The starting design was a nanobody that sat with all three CDR loops against a patch of strands and loops on its target, a bacterial L,D-TPase catalytic domain-containing protein.

Target: MASANITLNARKNCPRAPHQGCWGSTAFGFLKFGSHTVPVTASGNRSYNMDVTLKASDCYLNKRSTEFNVDMPYAVGPIEWKTGVYVHQYPMMCSAGCIHLNPGDARAFHDWVKQNAPVRLIVKSTF

Starting design: QVQLQESGGGLVQAGGSLRLSCAVSGSSFIILLTDWYRQAPGKQRELVASLEIYGFTNYADSVKGRFTITRDNAKNTVYLQMNSLKPEDTAVYYCHALVLILSEDPTIKDYWGQGTQVTVSS

Backbone model:
């Protein structure tokens, strides 16, 4: 079974003020898949501890998040069903829960999971 | 393994301009964000400007509209363009970067430059 790992081990305050536009704290980390290592961002206001098996059907060219009312290009997930957390393309900034990748990286991960499914994804934060 | 080197500081008259540079050197890294901080004598270090990996910027209120942070990805160099300088902008300016180190065991680390003095005379 192919595997991928997300490690979130740094946080930076991203103040959510009327003039700053942020969700509080940004988590920073990296995603390892195949021979690639790419940066990710996520919420710095929660911890992450997931171990999921991804199928090809968990890979979307676009997914609409009903919880956050936002489009999620190249989404892979859910990695947390009850909260609707996905790995997807988005600006590398703080999130309410989803894990963000740069556009090229998001497509690469999406396609890699689809081609190599089933894929075990482990997501952990040090906070 | 990663080094930050600031340049471009100096003495300038009030109303003048300076451009600070921060060259990031090393092997096998990705810059996640870059910041400029400053510290005046007897004061705490304060954030001046941030540039995140996707291009989002953030500025201290005291410099908004006067300072601009940019990055040249080809040169791994971050710039702080400082216009309409005031005596209260006098400080040592520090470059900071949050960096993903690409190795067999990747890690994220903070790196700081040694600082460059900016002095604005009235």
């Amino acid at each position: 079974m192919a595997s991928a790992n997300i490690t979130l081990n740094a946080r930076k305050n991203c103040p959510r003020a009327p003039h700053q536009g942020c969700w509080g704290s940004t988590a920073f980390g990296f995603l390892k898949f195949g021979s690639h290592t790419v940066p990710v961002t996520a919420s710095g206001n929660r911890s992450y501890n997931m171990d999921v098996t991804l199928k090809a059907s968990d890979c979307y060219l676009n997914k609409r998040s009903t919880e956050f009312n936002v489009d999620m290009p190249y989404a892979v997930g859910p990695i947390e069903w009850k909260t609707g957390v996905y790995v997807h393309q988005y600006p590398m900034m703080c999130s309410a829960g989803c894990i963000h990748l740069n556009p090229g990286d998001a497509r690469a991960f999406h396609d890699w999971v689809k081609q190599n499914a089933p894929v075990r994804l482990i997501v952990k934060s040090t906070f | 393994q990663v080094q930050l080197q600031e340049s471009g500081g100096g003495l300038v008259q009030a109303g003048g301009s300076l451009r600070l540079s921060c060259a990031v050197s090393g092997s096998s890294f990705i810059i996640l964000l870059t910041d400029w901080y400053r510290q005046a004598p007897g004061k705490q270090r304060e954030l001046v400007a941030s540039l995140e990996i996707y291009g989002f910027t953030n500025y201290a209120d005291s410099v908004k509209g006067r300072f601009t942070i940019t990055r040249d990805n080809a040169k791994n160099t971050v710039y702080l363009q400082m216009n309409s300088l005031k005596p209260e902008d006098t400080a040592v300016y520090y470059c900071h970067a949050l960096v993903l180190i690409l190795s067999e065991d990747p890690t994220i680390k903070d790196y700081w430059g040694q600082g460059t003095q900016v002095t604005v005379s009235s």

Numbering here is sequential along each chain and follows no antibody scheme. The binder's Ile30, Leu32, Leu33, Leu98 and Leu100 covered the target's Phe28, Phe30 and Pro39, while CDR2 rested on the target loop from Pro91 to Met93. Every structure and binding outcome was computed, and nothing was measured. Each trial began from the best design so far, the parent sequence.

## Trial 1

The predicted change in binding for Y54F/L98S was a large decrease. The binder's Tyr54 in CDR2 had touched target Pro91, and its Leu98 in CDR3 had covered target Phe28. The variant could not be placed reliably, and neither mutation could be blamed alone.

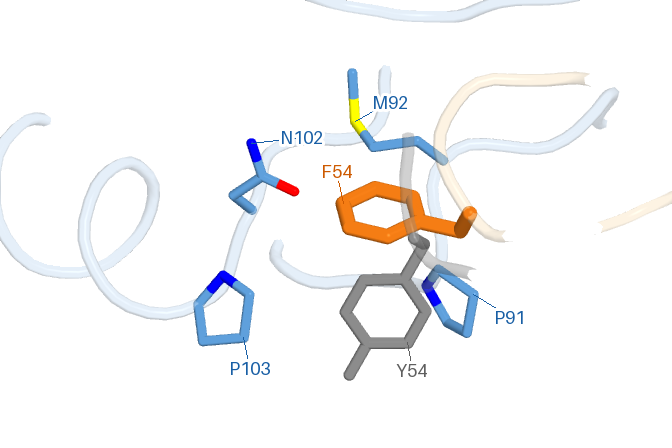
Y54F near target Pro91 and Met92, with the old side chain gray, the new one orange and target residues blue. Throughout, dashed lines are the polar contacts of just the one model drawn; the text counts only contacts that most of the models share.

## Trial 2

For Y54D, the predicted outcome was a large gain of affinity. Aspartate kept tyrosine's contact with target Pro91, added Met92 and formed a salt bridge with Arg16, a charge pairing that probably drove the gain. The binder's Glu52 and Phe56 also reached target Pro15. This variant became the parent sequence.

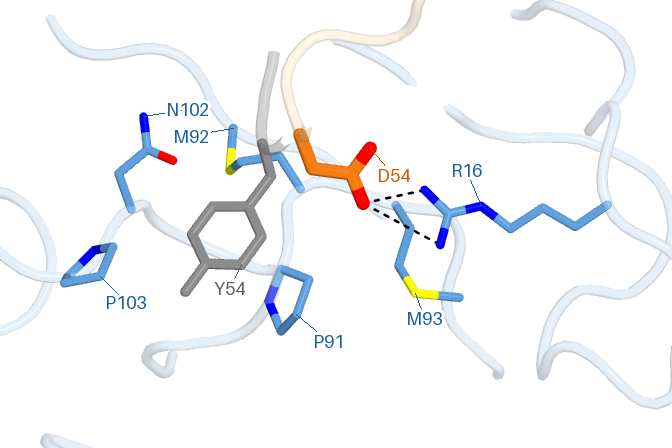
Y54D with target Arg16, Pro91 and Met92.

## Trial 3

Modelled binding for I53P/S103G/D105E seemed stronger than for the parent sequence. In CDR2, Pro53 kept isoleucine's contact with target Met92 and added Phe28, while CDR3 positions 103 and 105 still made no lasting contact. The binder's Ile108 traded target Phe28 for a backbone hydrogen bond to Asn9, and its Glu52 lost a salt bridge to target Arg16. All three mutations were carried forward, their separate contributions unknown.

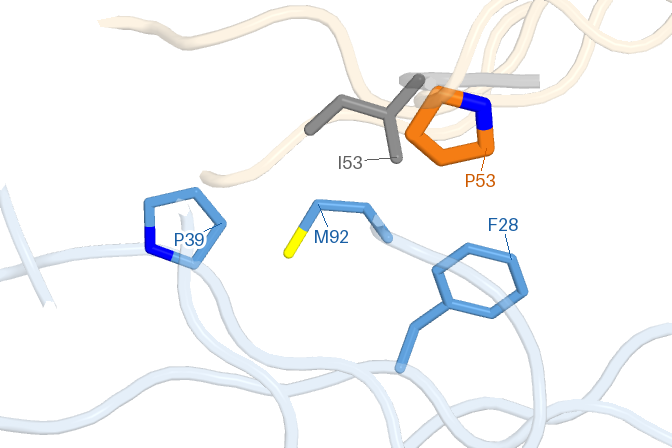
I53P with target Phe28, Pro39 and Met92.

## Trial 4

P106A/K109E brought essentially no change in predicted binding. In CDR3, Pro106 had lain against target Phe30, Lys32 and Thr37, whereas alanine reached only Phe30. A new backbone hydrogen bond from binder Gly103 to target Lys32 may have compensated. Position 109 had no persistent contact with either charge, and the parent sequence stayed.

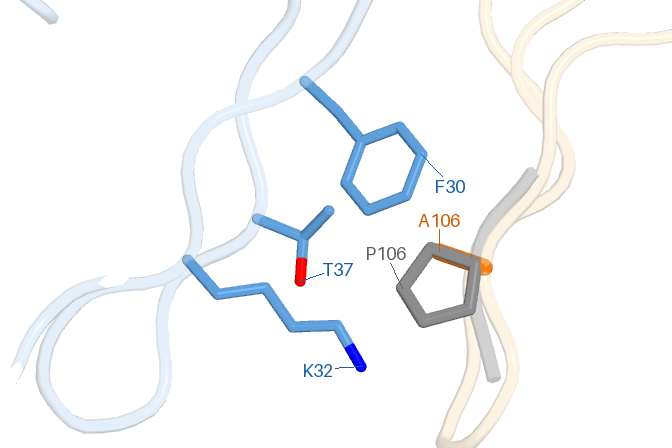
P106A with target Phe30, Lys32 and Thr37.

## Trial 5

For P53Y/P106W, the prediction was a large loss of affinity. The binder's Pro53 had nestled against target Phe28 and Met92, and its Pro106 against Phe30, Lys32 and Thr37. Large rings may have crowded these sites, but no dependable arrangement emerged to show it.

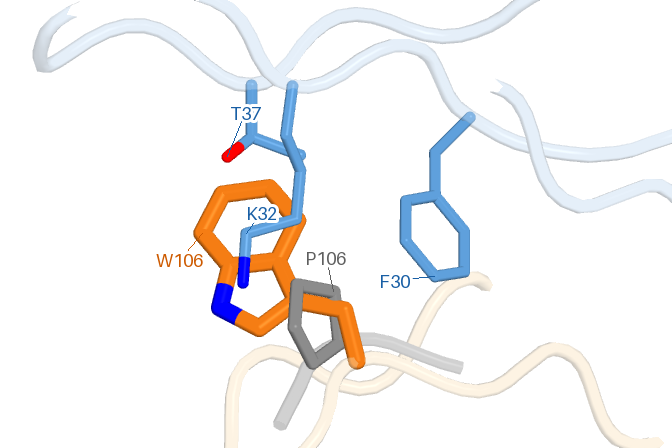
P106W with target Phe30, Lys32 and Thr37.

## Trial 6

Computed binding for D54W/L102F looked far weaker than for the parent sequence. Trp54 still touched target Pro91 and Met92 but could not make the salt bridge to Arg16. In CDR3, Phe102 met target Thr37 as leucine had, while Ile108 lost its bond to target Asn9 and its contact with Ala10. The missing charge was a plausible cause, though not isolated.

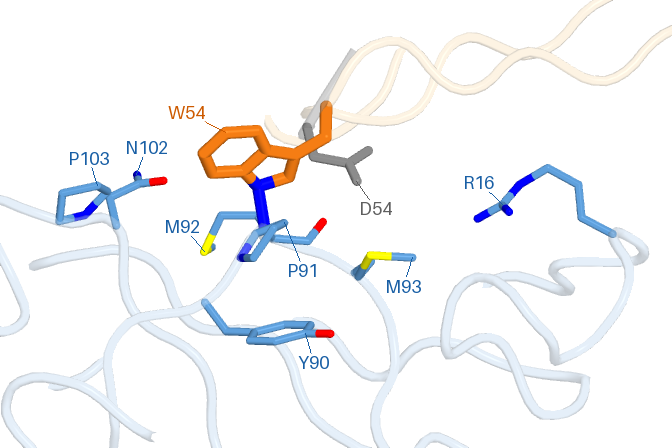
D54W with target Arg16, Pro91 and Met92.

## Trial 7

The expected change in binding for F56V/L102F/I108L was a steep decrease. Binder position 56 kept target Arg16 but lost Pro15, and position 102 stayed on Thr37. Position 108 exchanged target Ala10 for Phe28, and both it and the neighboring Thr107 lost their hydrogen bonds to target Asn9. Any of these mutations could have contributed.

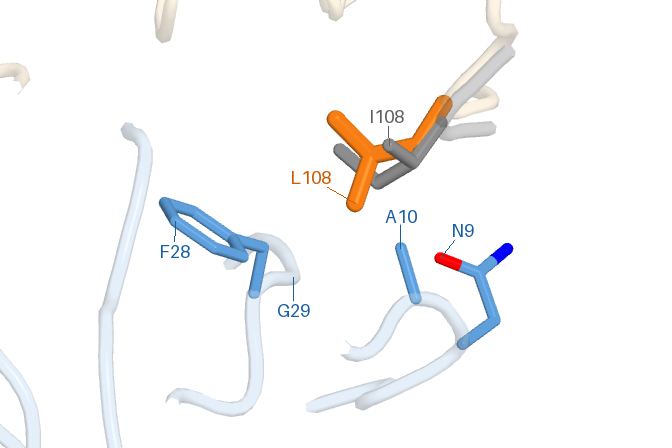
I108L with target Asn9, Ala10, Phe28 and Gly29.

## Trial 8

For L102M/I108R, the predicted outcome was a large loss of affinity. The binder's Leu102 had touched target Thr37, and its Ile108 had lain against Asn9, Ala10 and Gly29. A long, charged arginine might suit that spot poorly, but without a trustworthy model of the complex this remained conjecture.

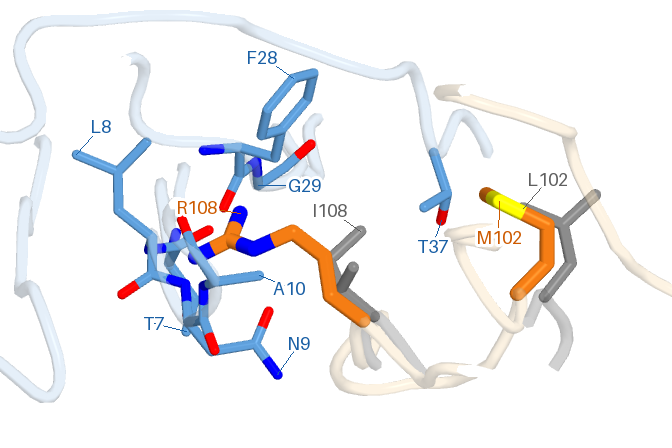
L102M/I108R laid onto the parent sequence's pose, near target Asn9, Ala10, Gly29 and Thr37.

## Trial 9

Predicted binding strength for P106A alone seemed level with the parent sequence, which was retained. Alanine again gave up target Lys32 and Thr37 while keeping Phe30, and the binder's Gly103 backbone again bonded to Lys32. The proline ring thus appeared dispensable, and K109E had apparently mattered little in trial 4.

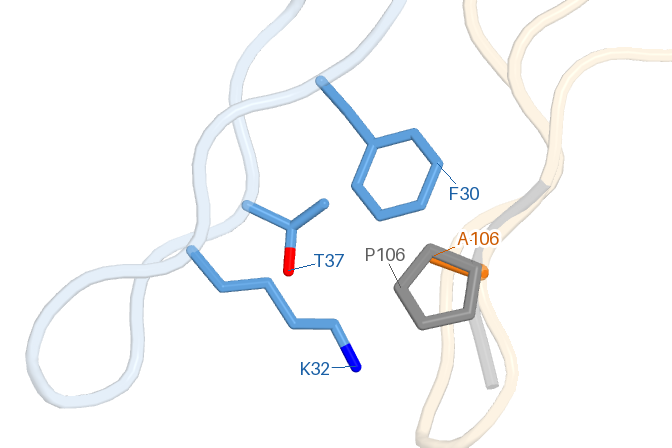
P106A beside target Phe30, Lys32 and Thr37.

## Trial 10

L98Y produced no appreciable change in computed binding. Leucine had touched target Ala10 and Phe28, while tyrosine touched Ala10 and Lys12 and hydrogen-bonded to the backbone of Arg11. The binder's Ile108 picked up Phe28. It looked like an even exchange, and the mutation was not kept.

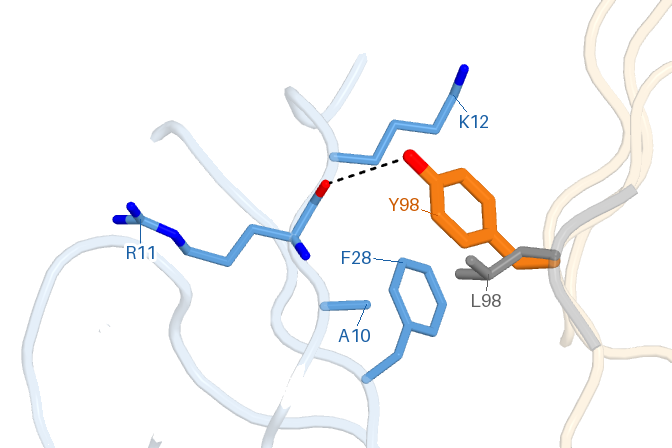
L98Y with target Ala10, Arg11, Lys12 and Phe28.

## Trial 11

For S50D/F56L/L100F, the modelled outcome was a large loss of affinity. In CDR2, Asp50 settled against target Pro15, which serine had only grazed, but Leu56 lost phenylalanine's hold on Pro15 and Arg16. In CDR3, Phe100 added target Thr37 and Val38 to Phe30 and Pro39. Binder Leu102 left Thr37, and binder Asp54 left target Met92. The added packing apparently failed to offset these losses.

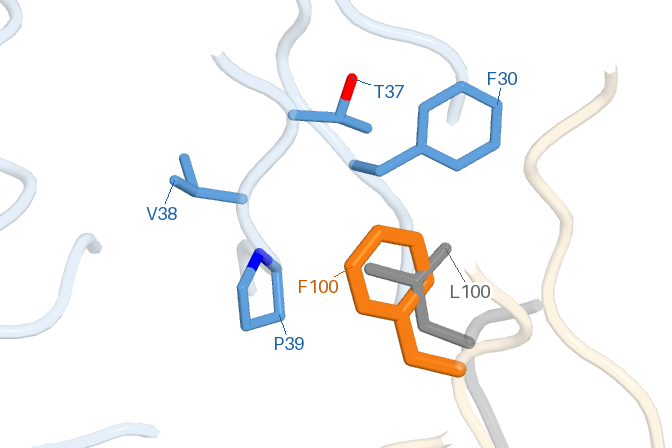
L100F with target Phe30, Thr37, Val38 and Pro39.

## Trial 12

Predicted binding for P106F appeared far weaker than for the parent sequence. Proline had fitted against target Phe30, Lys32 and Thr37, but the variant had no convincing placement. Since alanine had been tolerated, bulk was the likely difficulty.

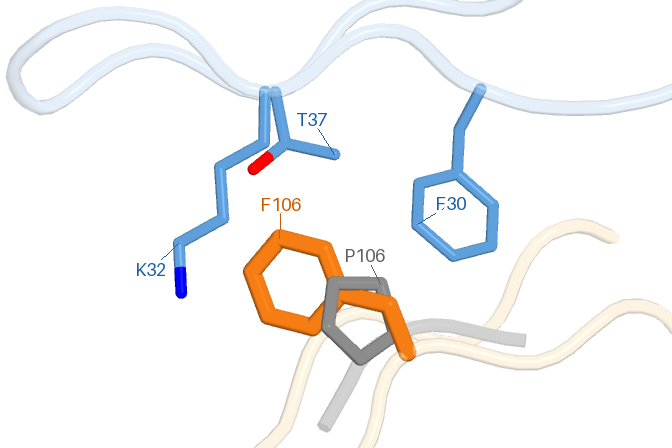
P106F with target Phe30, Lys32 and Thr37.

## Trial 13

The computed change in binding for E52D/P106Y was a large decrease. The binder's Glu52 had rested on target Pro15, and its Pro106 on the patch around Phe30. The new contacts were too uncertain to read, although the result fitted the idea that an aromatic ring at 106 was costly.

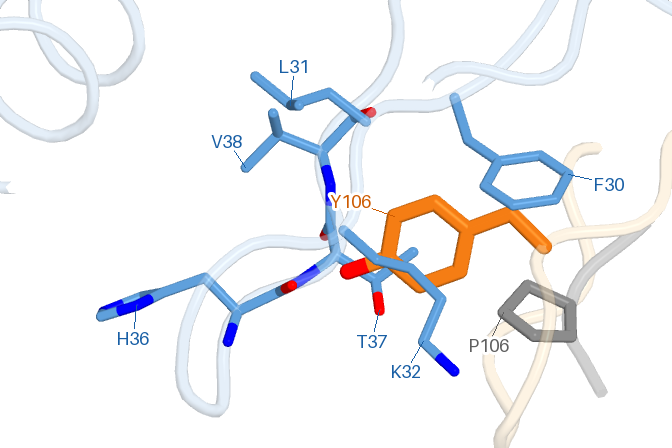
P106Y laid onto the parent sequence's pose, near target Phe30, Lys32 and Thr37.

## Trial 14

For I108H, the prediction was a large loss of affinity. Histidine kept target Ala10 and Gly29, added Phe28 and hydrogen-bonded to Asn9. However, the original backbone bond to Asn9 disappeared, as did the bond from binder Thr107. This suggested that the ring disturbed how CDR3 lay along the target strand.

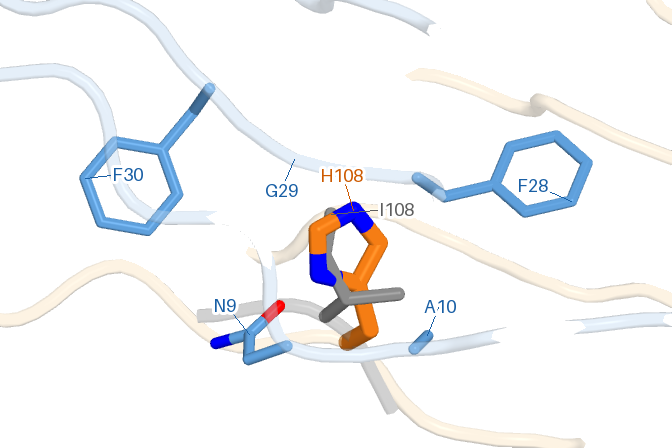
I108H with target Asn9, Ala10, Phe28 and Gly29.

## Trial 15

Modelled binding for E52W/P106Y seemed weaker than for the parent sequence. Where glutamate had touched target Pro15, Trp52 also spread over Lys12, Asn13, Thr26 and Phe28. Tyr106 kept proline's partners, while binder Ile108 lost its packing against target Asn9. The drop was milder than in trial 13, so tryptophan may have partly offset a cost of tyrosine.

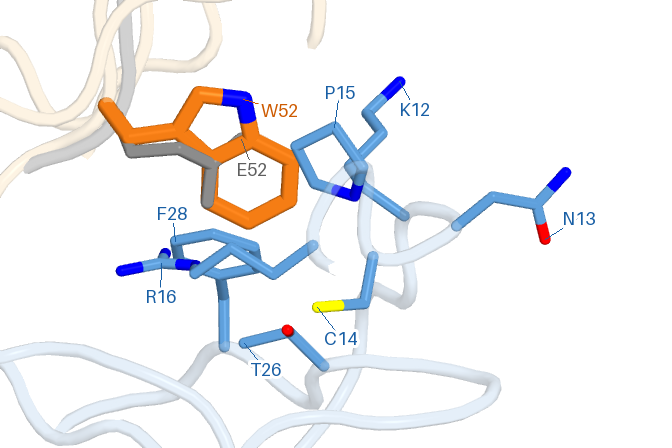
E52W with target Lys12, Asn13, Pro15, Thr26 and Phe28.

## Trial 16

The predicted change in binding for E52Q/I108A was an increase, and both mutations were kept. Gln52 stayed on target Pro15 without glutamate's charge. Ala108 preserved the backbone bond to target Asn9 but shed isoleucine's packing against Asn9, Ala10 and Gly29, and binder Pro106 lost target Lys32. These contacts did not explain the gain, and neither mutation was tested alone.

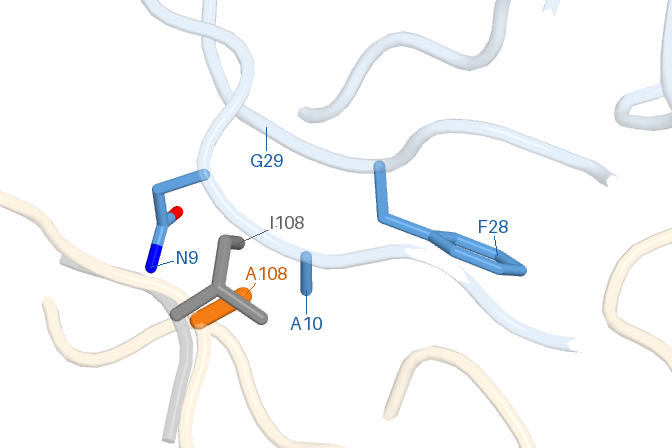
I108A with target Asn9, Ala10, Phe28 and Gly29.

## What the predictions favored

The best design carried E52Q/I53P/Y54D/S103G/D105E/I108A. Its interface was modelled with confidence, and its predicted binding was far stronger than at the start.

Final design: QVQLQESGGGLVQAGGSLRLSCAVSGSSFIILLTDWYRQAPGKQRELVASLQPDGFTNYADSVKGRFTITRDNAKNTVYLQMNSLKPEDTAVYYCHALVLILGEEPTAKDYWGQGTQVTVSS

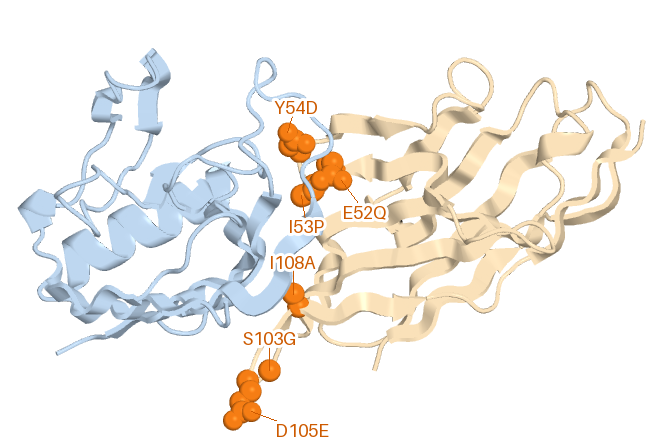
The final complex, with the target pale blue, the binder pale orange and side chains that differ from the start as orange spheres.

The predictions favored a hydrophobic center with polar anchors around it. The binder's Ile30, Leu32, Leu33, Pro53, Leu98, Leu100 and Pro106 covered target Phe28, Phe30 and Pro39. The clearest single preference was aspartate at binder position 54, facing target Arg16. Nearby, binder Gln52 and Phe56 lay on target Pro15, while binder Asp110 paired with target Lys12.

In CDR3, the predictions accepted leucine or tyrosine at 98 and favored compact proline or alanine at 106. At 108 they favored alanine or isoleucine, which preserved the backbone bond to target Asn9 alongside the bond from Thr107. They argued against aromatic rings at 106 and histidine at 108. Less certainly, because those mutations came in combinations, they also argued against leucine or arginine at 108 and against replacing Asp54, Phe56 or Leu102.